Biochemist: This site, on a glutaredoxin domain-containing protein from commelinids, mixes greasy side chains with charged ones. A minibinder has to cover the former without burying the latter unpartnered.

The target reads: MARLLSNIVLKSLTGSSCSSTSMPTNKSSGISLQDIVRRDVKENPVFIYMKGLPDAPRCGFSALAVKVMQQYSVPIRARDILGDPKLKESVKAFTNWPTFPQIFIKGEFVGGSDIILSMHQKGELKNLLTDITRDDNQGGA

The starting binder reads: SESLRDEQAERFAKHLRKRYGDKISDDEVRRLTRLFIEILPDEIDRRGREFFDAFDDDDDRWRG

The two are predicted to dock like this:
Amino acid sequence: MARLLSNIVLKSLTGSSCSSTSMPTNKSSGISLQDIVRRDVKENPVFIYMKGLPDAPRCGFSALAVKVMQQYSVPIRARDILGDPKLKESVKAFTNWPTFPQIFIKGEFVGGSDIILSMHQKGELKNLLTDITRDDNQGGA
Amino acid sequence: SESLRDEQAERFAKHLRKRYGDKISDDEVRRLTRLFIEILPDEIDRRGREFFDAFDDDDDRWRG
């Protein structure tokens, strides 16, 4: 079983609970960007941080991620990280992953578009998405 | 447009090898690259080179 593309996902941060220096402007309007990211991915079965948006991607890797996920007729939500450097840096820190797009499924960071493409090819993505409510706008392939 | 597809396939393959080094086989790179081209043929043809110029630019050069 060649999980070499998935091994990078295991580098997620697990112990960010002990931030002893809460000096920065951590309460600029109530909710931190990390809390926004956590809510985004928890409330949406597929969430993508990308360059552009699903109907107008600005980058080929972002377009790839959207196109792959669209094969499964599942709801997809996304945020555009272009023009939002604070969000971009917050997502990179949240996942410890240096590039975009960044794809979350069922609250878990899965990887970038290359990892998603590999999972799609191996049938792993179909299995991961099987229990998500389907939208029937794409039919079976 | 075929030359653009070849160019983008080469960039995608280079990305895979740079990211994974010897942890990804040449066969895997070829298969994923072919699938990449098959999934995105219209975007490659319509959008041209500038759509994919942002592949490697993870920094905000677009801002100026």

Structural biologist: Every structure, gain, loss and tie here is a computational estimate, not a measurement.

Biochemist: Would the F51S variant bind better or worse than the starting design?

Structural biologist: Worse, by prediction. In binder helix 4, Phe51 covers the target's Pro57 to Gly60 stretch and Ala63. With serine, no reliable pose emerges, probably because so small and polar a group cannot replace the ring.

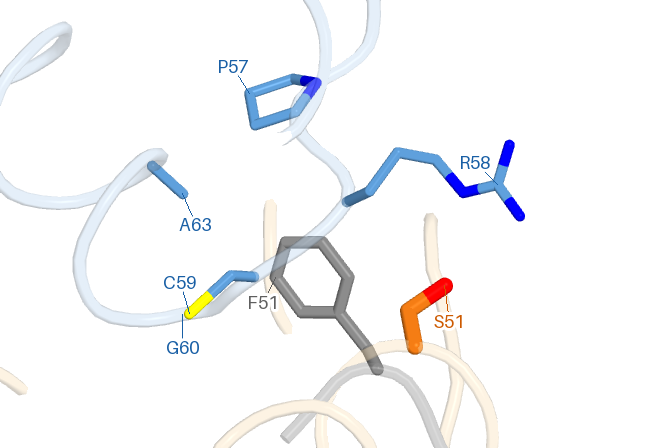
F51S near target Pro57 to Gly60 and Ala63, with the old side chain gray, the new one orange and target residues blue. Here and below, any dashes link polar atoms that lie close in one sampled model; some don't hold up in repeat predictions, and the text doesn't count them.

Biochemist: Do H15M, L40F and D59S together improve or worsen binding?

Structural biologist: They are predicted to worsen it. His15, in binder helix 1, meets target Phe61 and hydrogen-bonds to Asp114, a bond methionine is ill-suited to make. The binder's loop residue Leu40 touches target Ala63, Leu64 and Lys67, while its Asp59 only grazes target Lys88. The variant's placement is uncertain, and no single mutation can be blamed.

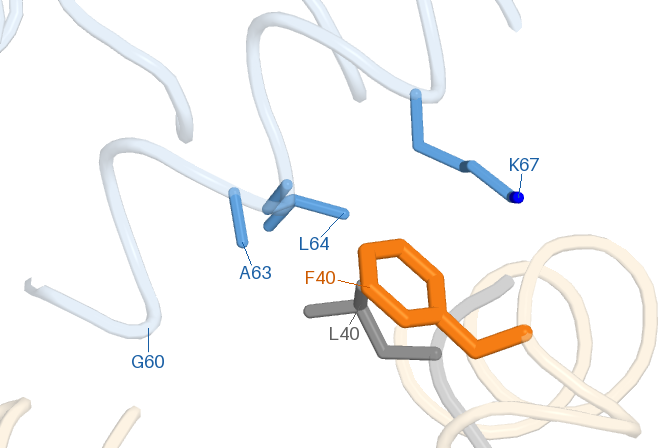
L40F beside target Gly60, Ala63, Leu64 and Lys67.

Biochemist: Rate L40F with A54G: helps, hurts or neutral?

Structural biologist: Hurts, in the model, which cannot settle on a docking. A rigid ring may crowd Leu40's spot against the target helix, but glycine could also loosen binder helix 4, where Ala54 brushes target Lys51, Arg58 and Cys59.

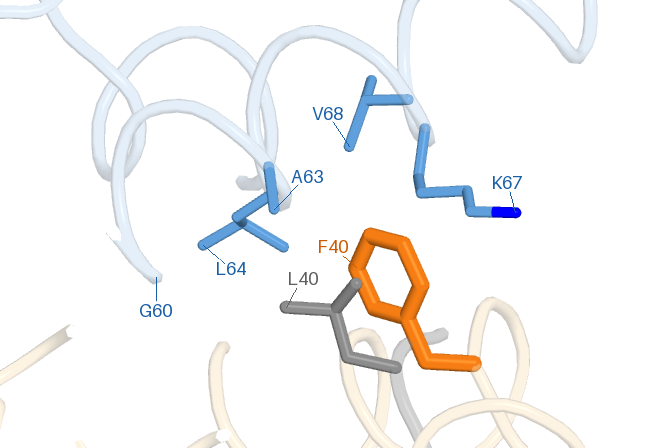
L40F with target Gly60, Ala63, Leu64, Lys67 and Val68.

Biochemist: Does the variant with F12L, L32F and A54M lose affinity?

Structural biologist: Yes, a loss is predicted. Binder Phe12 rests on target Phe61, Leu64 and Leu117, and binder Leu32, in helix 2, on Leu117 and Ser118. Shrinking one while enlarging the other and position 54 may spoil the fit, but there is no trustworthy complex to inspect.

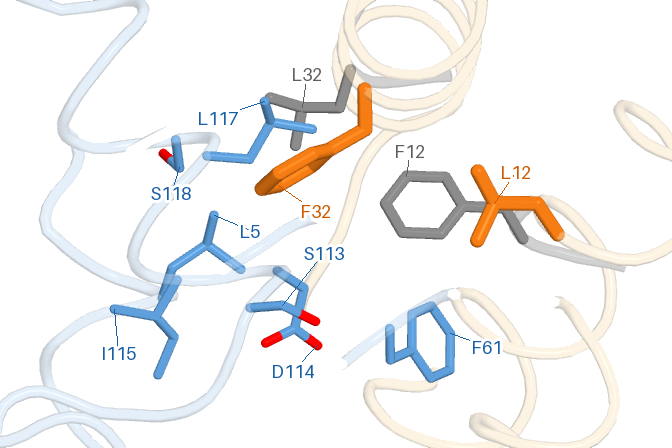
L32F and F12L overlaid on the earlier pose, near target Phe61, Asp114, Leu117 and Ser118.

Biochemist: True or false: F55I changes binding very little.

Structural biologist: True, as computed. Binder Phe55 lies against target Cys59, Gly60 and Phe61, whereas isoleucine finds no lasting contact. Binder Arg19 also loses its hydrogen bond to target Thr99, while Leu32 gains target Gln121. This ring seems dispensable, so the starting design remains the running best.

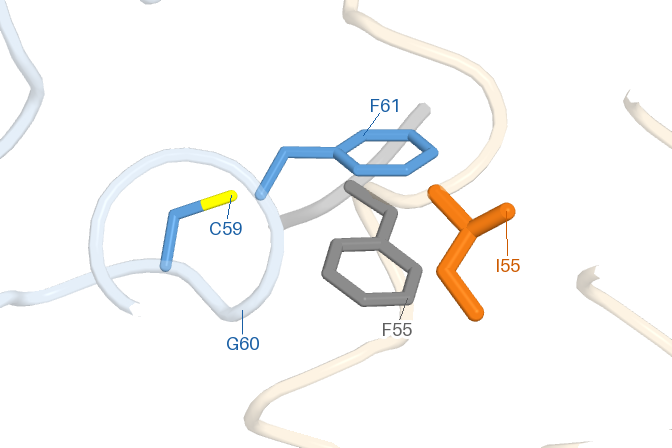
F55I next to target Cys59, Gly60 and Phe61.

Biochemist: Suppose H15E and F51I were introduced. What would happen?

Structural biologist: Predicted binding would weaken, with no clear pose. Glutamate puts a negative charge where histidine bonds to target Asp114, and isoleucine lacks the flat face that Phe51 lays over the target loop. Either could be responsible.

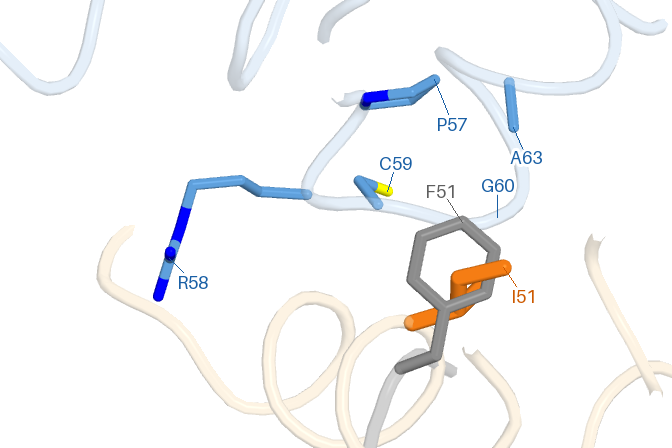
F51I by target Pro57 to Gly60 and Ala63.

Biochemist: Would H15Y, Y20E and F55I bind better or worse than the running best?

Structural biologist: Worse, the prediction says, and the docking is unresolved. Binder Tyr20 touches target Leu5 and hydrogen-bonds to Asp114, which might repel a glutamate. F55I is tolerated alone, but the effect of H15Y, beside that same aspartate, cannot be separated out.

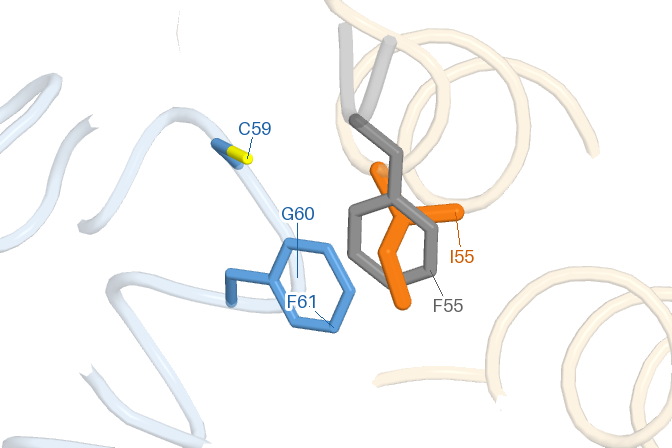
F55I overlaid on the earlier pose, with target Cys59, Gly60 and Phe61.

Biochemist: Does R31H improve or worsen binding?

Structural biologist: It worsens predicted binding. Arg31, in binder helix 2, leans on target Gln121, and histidine yields no dependable pose. Arginine's length and flexibility may suit this edge, though that contact hardly explains the result.

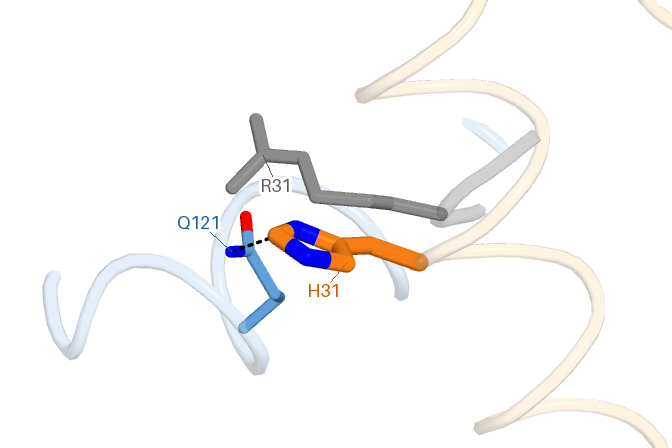
R31H beside target Gln121.

Biochemist: How do you rate L40M?

Structural biologist: It helps, by prediction, and becomes the running best. Methionine touches the same target residues as leucine: Ala63, Leu64 and Lys67. The contacts therefore don't explain the gain, though an unbranched, flexible chain may settle more snugly against that helix.

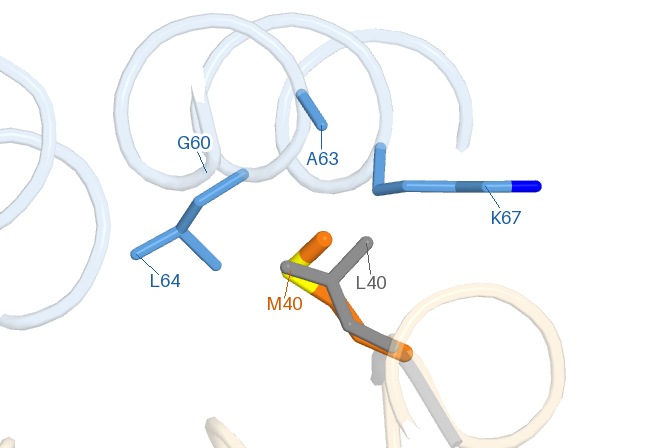
L40M with target Gly60, Ala63, Leu64 and Lys67.

Biochemist: Does the F36I variant lose affinity?

Structural biologist: Yes, in the model. Phe36, in binder helix 2, sits on target Leu64, and isoleucine reaches both Leu64 and Leu117. But the binder shifts, and despite new contacts around target Gly60 and Phe61, its Phe12 leaves Phe61, Leu64 and Leu117. The ring at 36 may be what holds Phe12 in register.

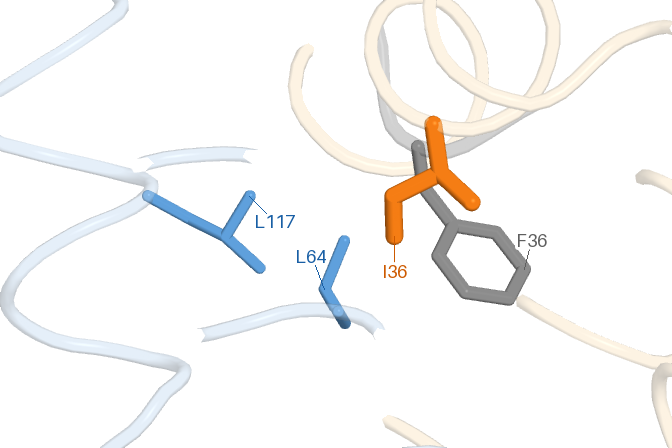
F36I near target Leu64 and Leu117.

Biochemist: True or false: D6E, H15Y and R61A together change binding very little.

Structural biologist: False; predicted binding improves, and all three carry forward. Tyr15 keeps histidine's contact with target Phe61 and its hydrogen bond to Asp114, and now also presses against that aspartate. Binder Ala61 touches target Thr99, whereas arginine had no steady partner; position 6 has none either way. The pose moves, bringing binder Ile39 onto target Val68 and Gln71 and drawing Phe51 off Arg58, Cys59 and Ala63. The credit belongs to the set.

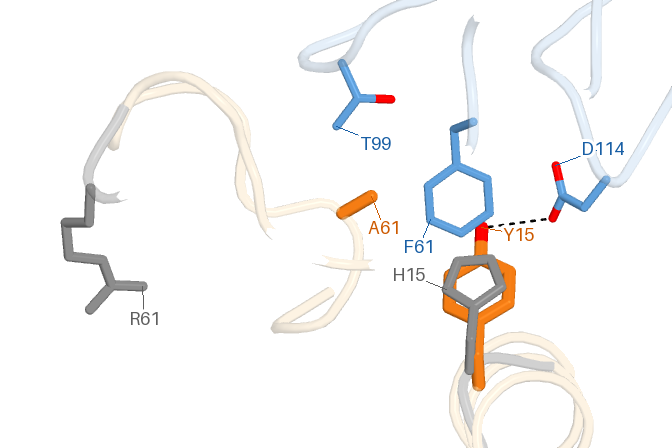
H15Y and R61A with target Phe61, Thr99 and Asp114.

Biochemist: Suppose A9G and D60A were introduced next.

Structural biologist: Binding would likely improve, making this the running best. Binder position 9 has no stable target contact before or after, and position 60 loses its faint one with target Thr99. Binder Asp58, however, gains a salt bridge to target Lys92, so the benefit may be indirect.

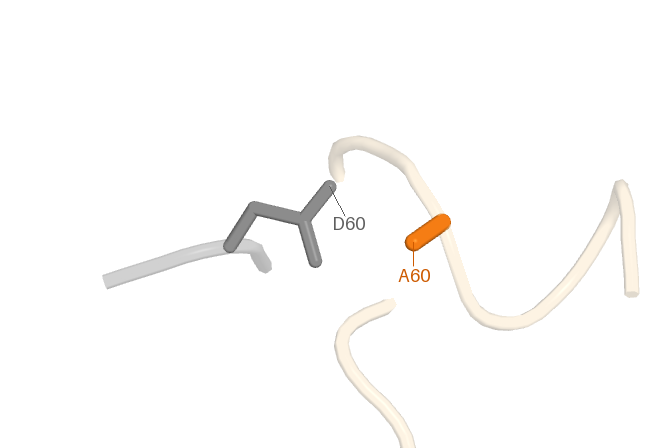
D60A, with the old binder overlaid on the new pose and no target residue near enough to draw.

Biochemist: Would L32M bind better or worse than the running best?

Structural biologist: Neither; it is predicted to be about the same, so leucine stays. Methionine keeps target Leu117 and Ser118 but loses Gln121, while binder Arg19 picks up target Trp97. Either aliphatic chain seems adequate here.

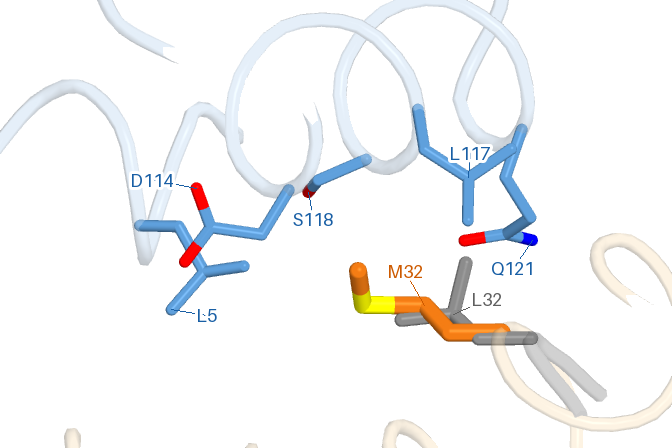
L32M near target Leu117, Ser118 and Gln121.

Biochemist: Do L16I and I39D improve or worsen binding?

Structural biologist: They worsen it sharply in the prediction, leaving no credible pose. Binder Leu16 only skims target Asp114, but Ile39, in helix 2, nestles against target Lys67, Val68 and Gln71. I suspect that burying a carboxylate there is costly even beside a lysine, though L16I may contribute.

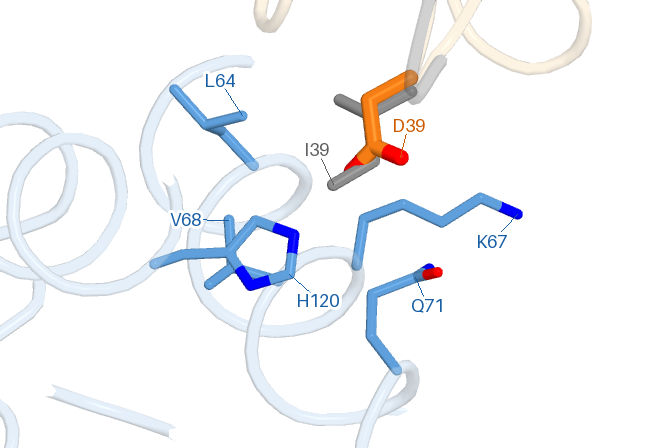
I39D overlaid on the earlier pose, near target Lys67, Val68 and Gln71.

Biochemist: Rate L32M with I39N.

Structural biologist: The pair hurts predicted binding badly, and the binder's position becomes uncertain. Since L32M alone is neutral, I39N is the likely cause. Asparagine is uncharged, which suggests that the trouble with both replacements is losing a hydrophobic group against target Val68.

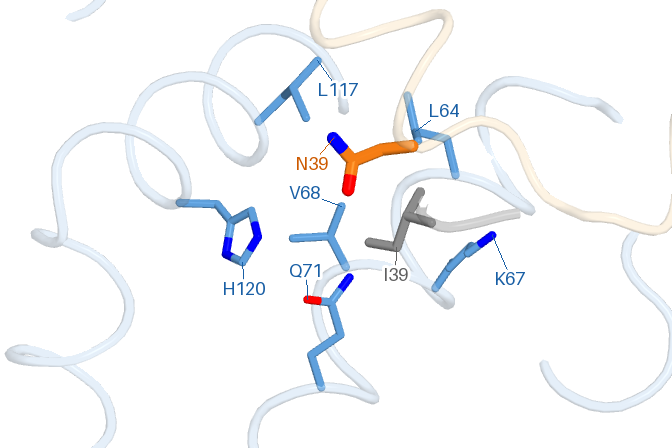
I39N near target Leu64, Lys67, Val68 and Gln71.

Biochemist: Does the variant with R47N and D57E lose affinity?

Structural biologist: Yes, as modelled. Arg47, in binder helix 3, hydrogen-bonds to the backbone of target Pro57 and touches Cys59; asparagine, probably too short, holds neither. At binder position 57, a glancing contact with target Lys51 becomes a backbone hydrogen bond, apparently without compensating.

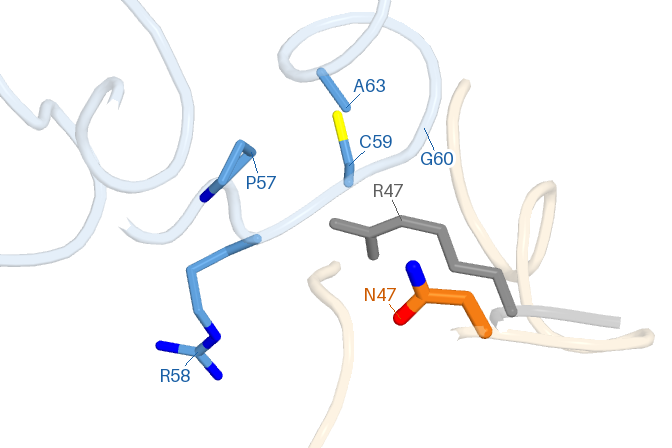
R47N by target Pro57 to Gly60 and Ala63.

Biochemist: True or false: R19I with R31H changes binding very little.

Structural biologist: False; computed binding deteriorates greatly. Ile19 loses arginine's light contacts with target Trp97 and Asp114. His31 actually adds a hydrogen bond to target Gln121, and binder Phe55 gains Cys59. Yet binder Tyr15 loses its bond to Asp114, Leu32 leaves Gln121, and Leu35 leaves His120. Those losses plausibly outweigh the gains, and R31H is also unfavorable alone in the starting design.

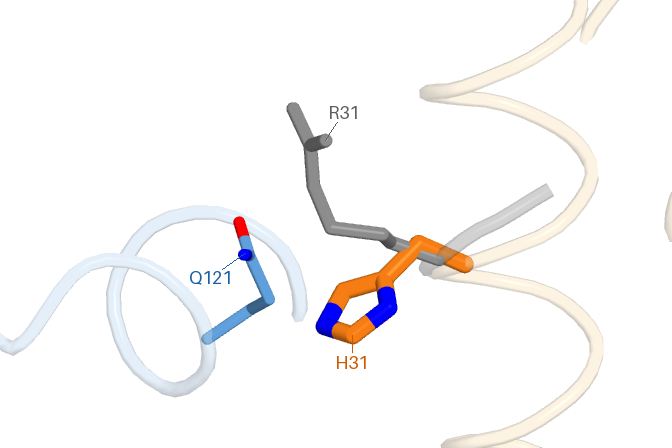
R31H with target Gln121.

Biochemist: What would happen with D57E and D58H?

Structural biologist: Predicted binding would improve, giving a new running best. Neither new residue steadily touches the target, and Asp58's salt bridges to target Lys88 and Lys92 disappear. The binder shifts so that its Phe51 gains target Pro57, Arg58 and Cys59, while Phe52 leaves Phe61. Reseating Phe51 may be worth more than those ion pairs.

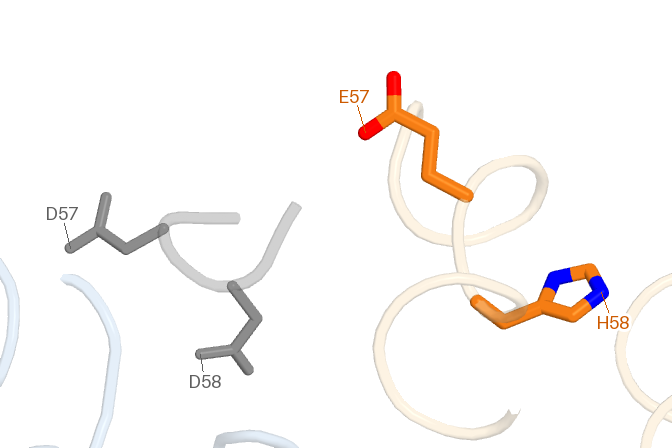
D58H and D57E, with the old binder overlaid on the new pose and no target residue near enough to draw.

Biochemist: Would L16R with Y20M bind better or worse than the running best?

Structural biologist: Far worse, by prediction, with no convincing pose. Arginine might seem a natural partner for target Asp114, but it replaces a leucine that may support the binder's fold. Methionine also removes the Tyr20 hydroxyl that bonds to Asp114. The two effects cannot be disentangled.

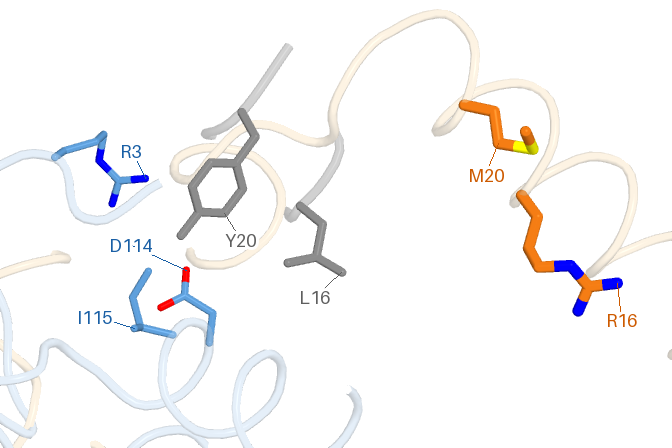
Y20M and L16R overlaid on the earlier pose, near target Arg3, Asp114 and Ile115.

Biochemist: Which design is best overall?

Structural biologist: The one carrying D6E, A9G, H15Y, L40M, D57E, D58H, D60A and R61A. It is predicted to bind far better than the start, with a confidently modelled interface.

Its sequence is: SESLREEQGERFAKYLRKRYGDKISDDEVRRLTRLFIEIMPDEIDRRGREFFDAFDEHDAAWRG

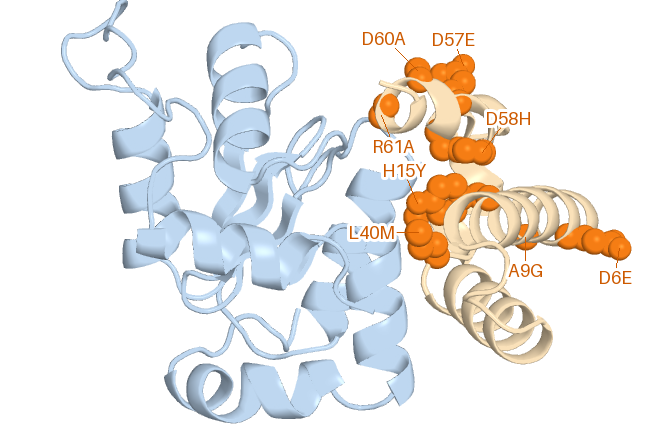
The final complex, with the target pale blue, the binder pale orange and side chains changed from the start as orange spheres.

Biochemist: So what does this target want from a binder?

Structural biologist: The predictions favor hydrophobic cover for target Leu64 and Leu117, supplied by binder Phe12, Leu32, Leu35 and Phe36. Along the target's Ala63 to Gln71 stretch, they favor isoleucine at 39 and methionine at 40, with binder Glu43 pairing with Lys67. They also favor a ring at 51 over target Pro57 to Gly60, and tyrosines at 15 and 20 hydrogen-bonding to Asp114. Binder position 32 accepts methionine, and 55 accepts isoleucine in the starting design.

They disfavor polar residues at 39, smaller side chains at 36 or 51, and histidine at 31. Acids near target Asp114 and phenylalanine at 40 also look risky, though they appear only alongside other mutations. An extra hydrogen bond seems a poor trade if the central packing slips.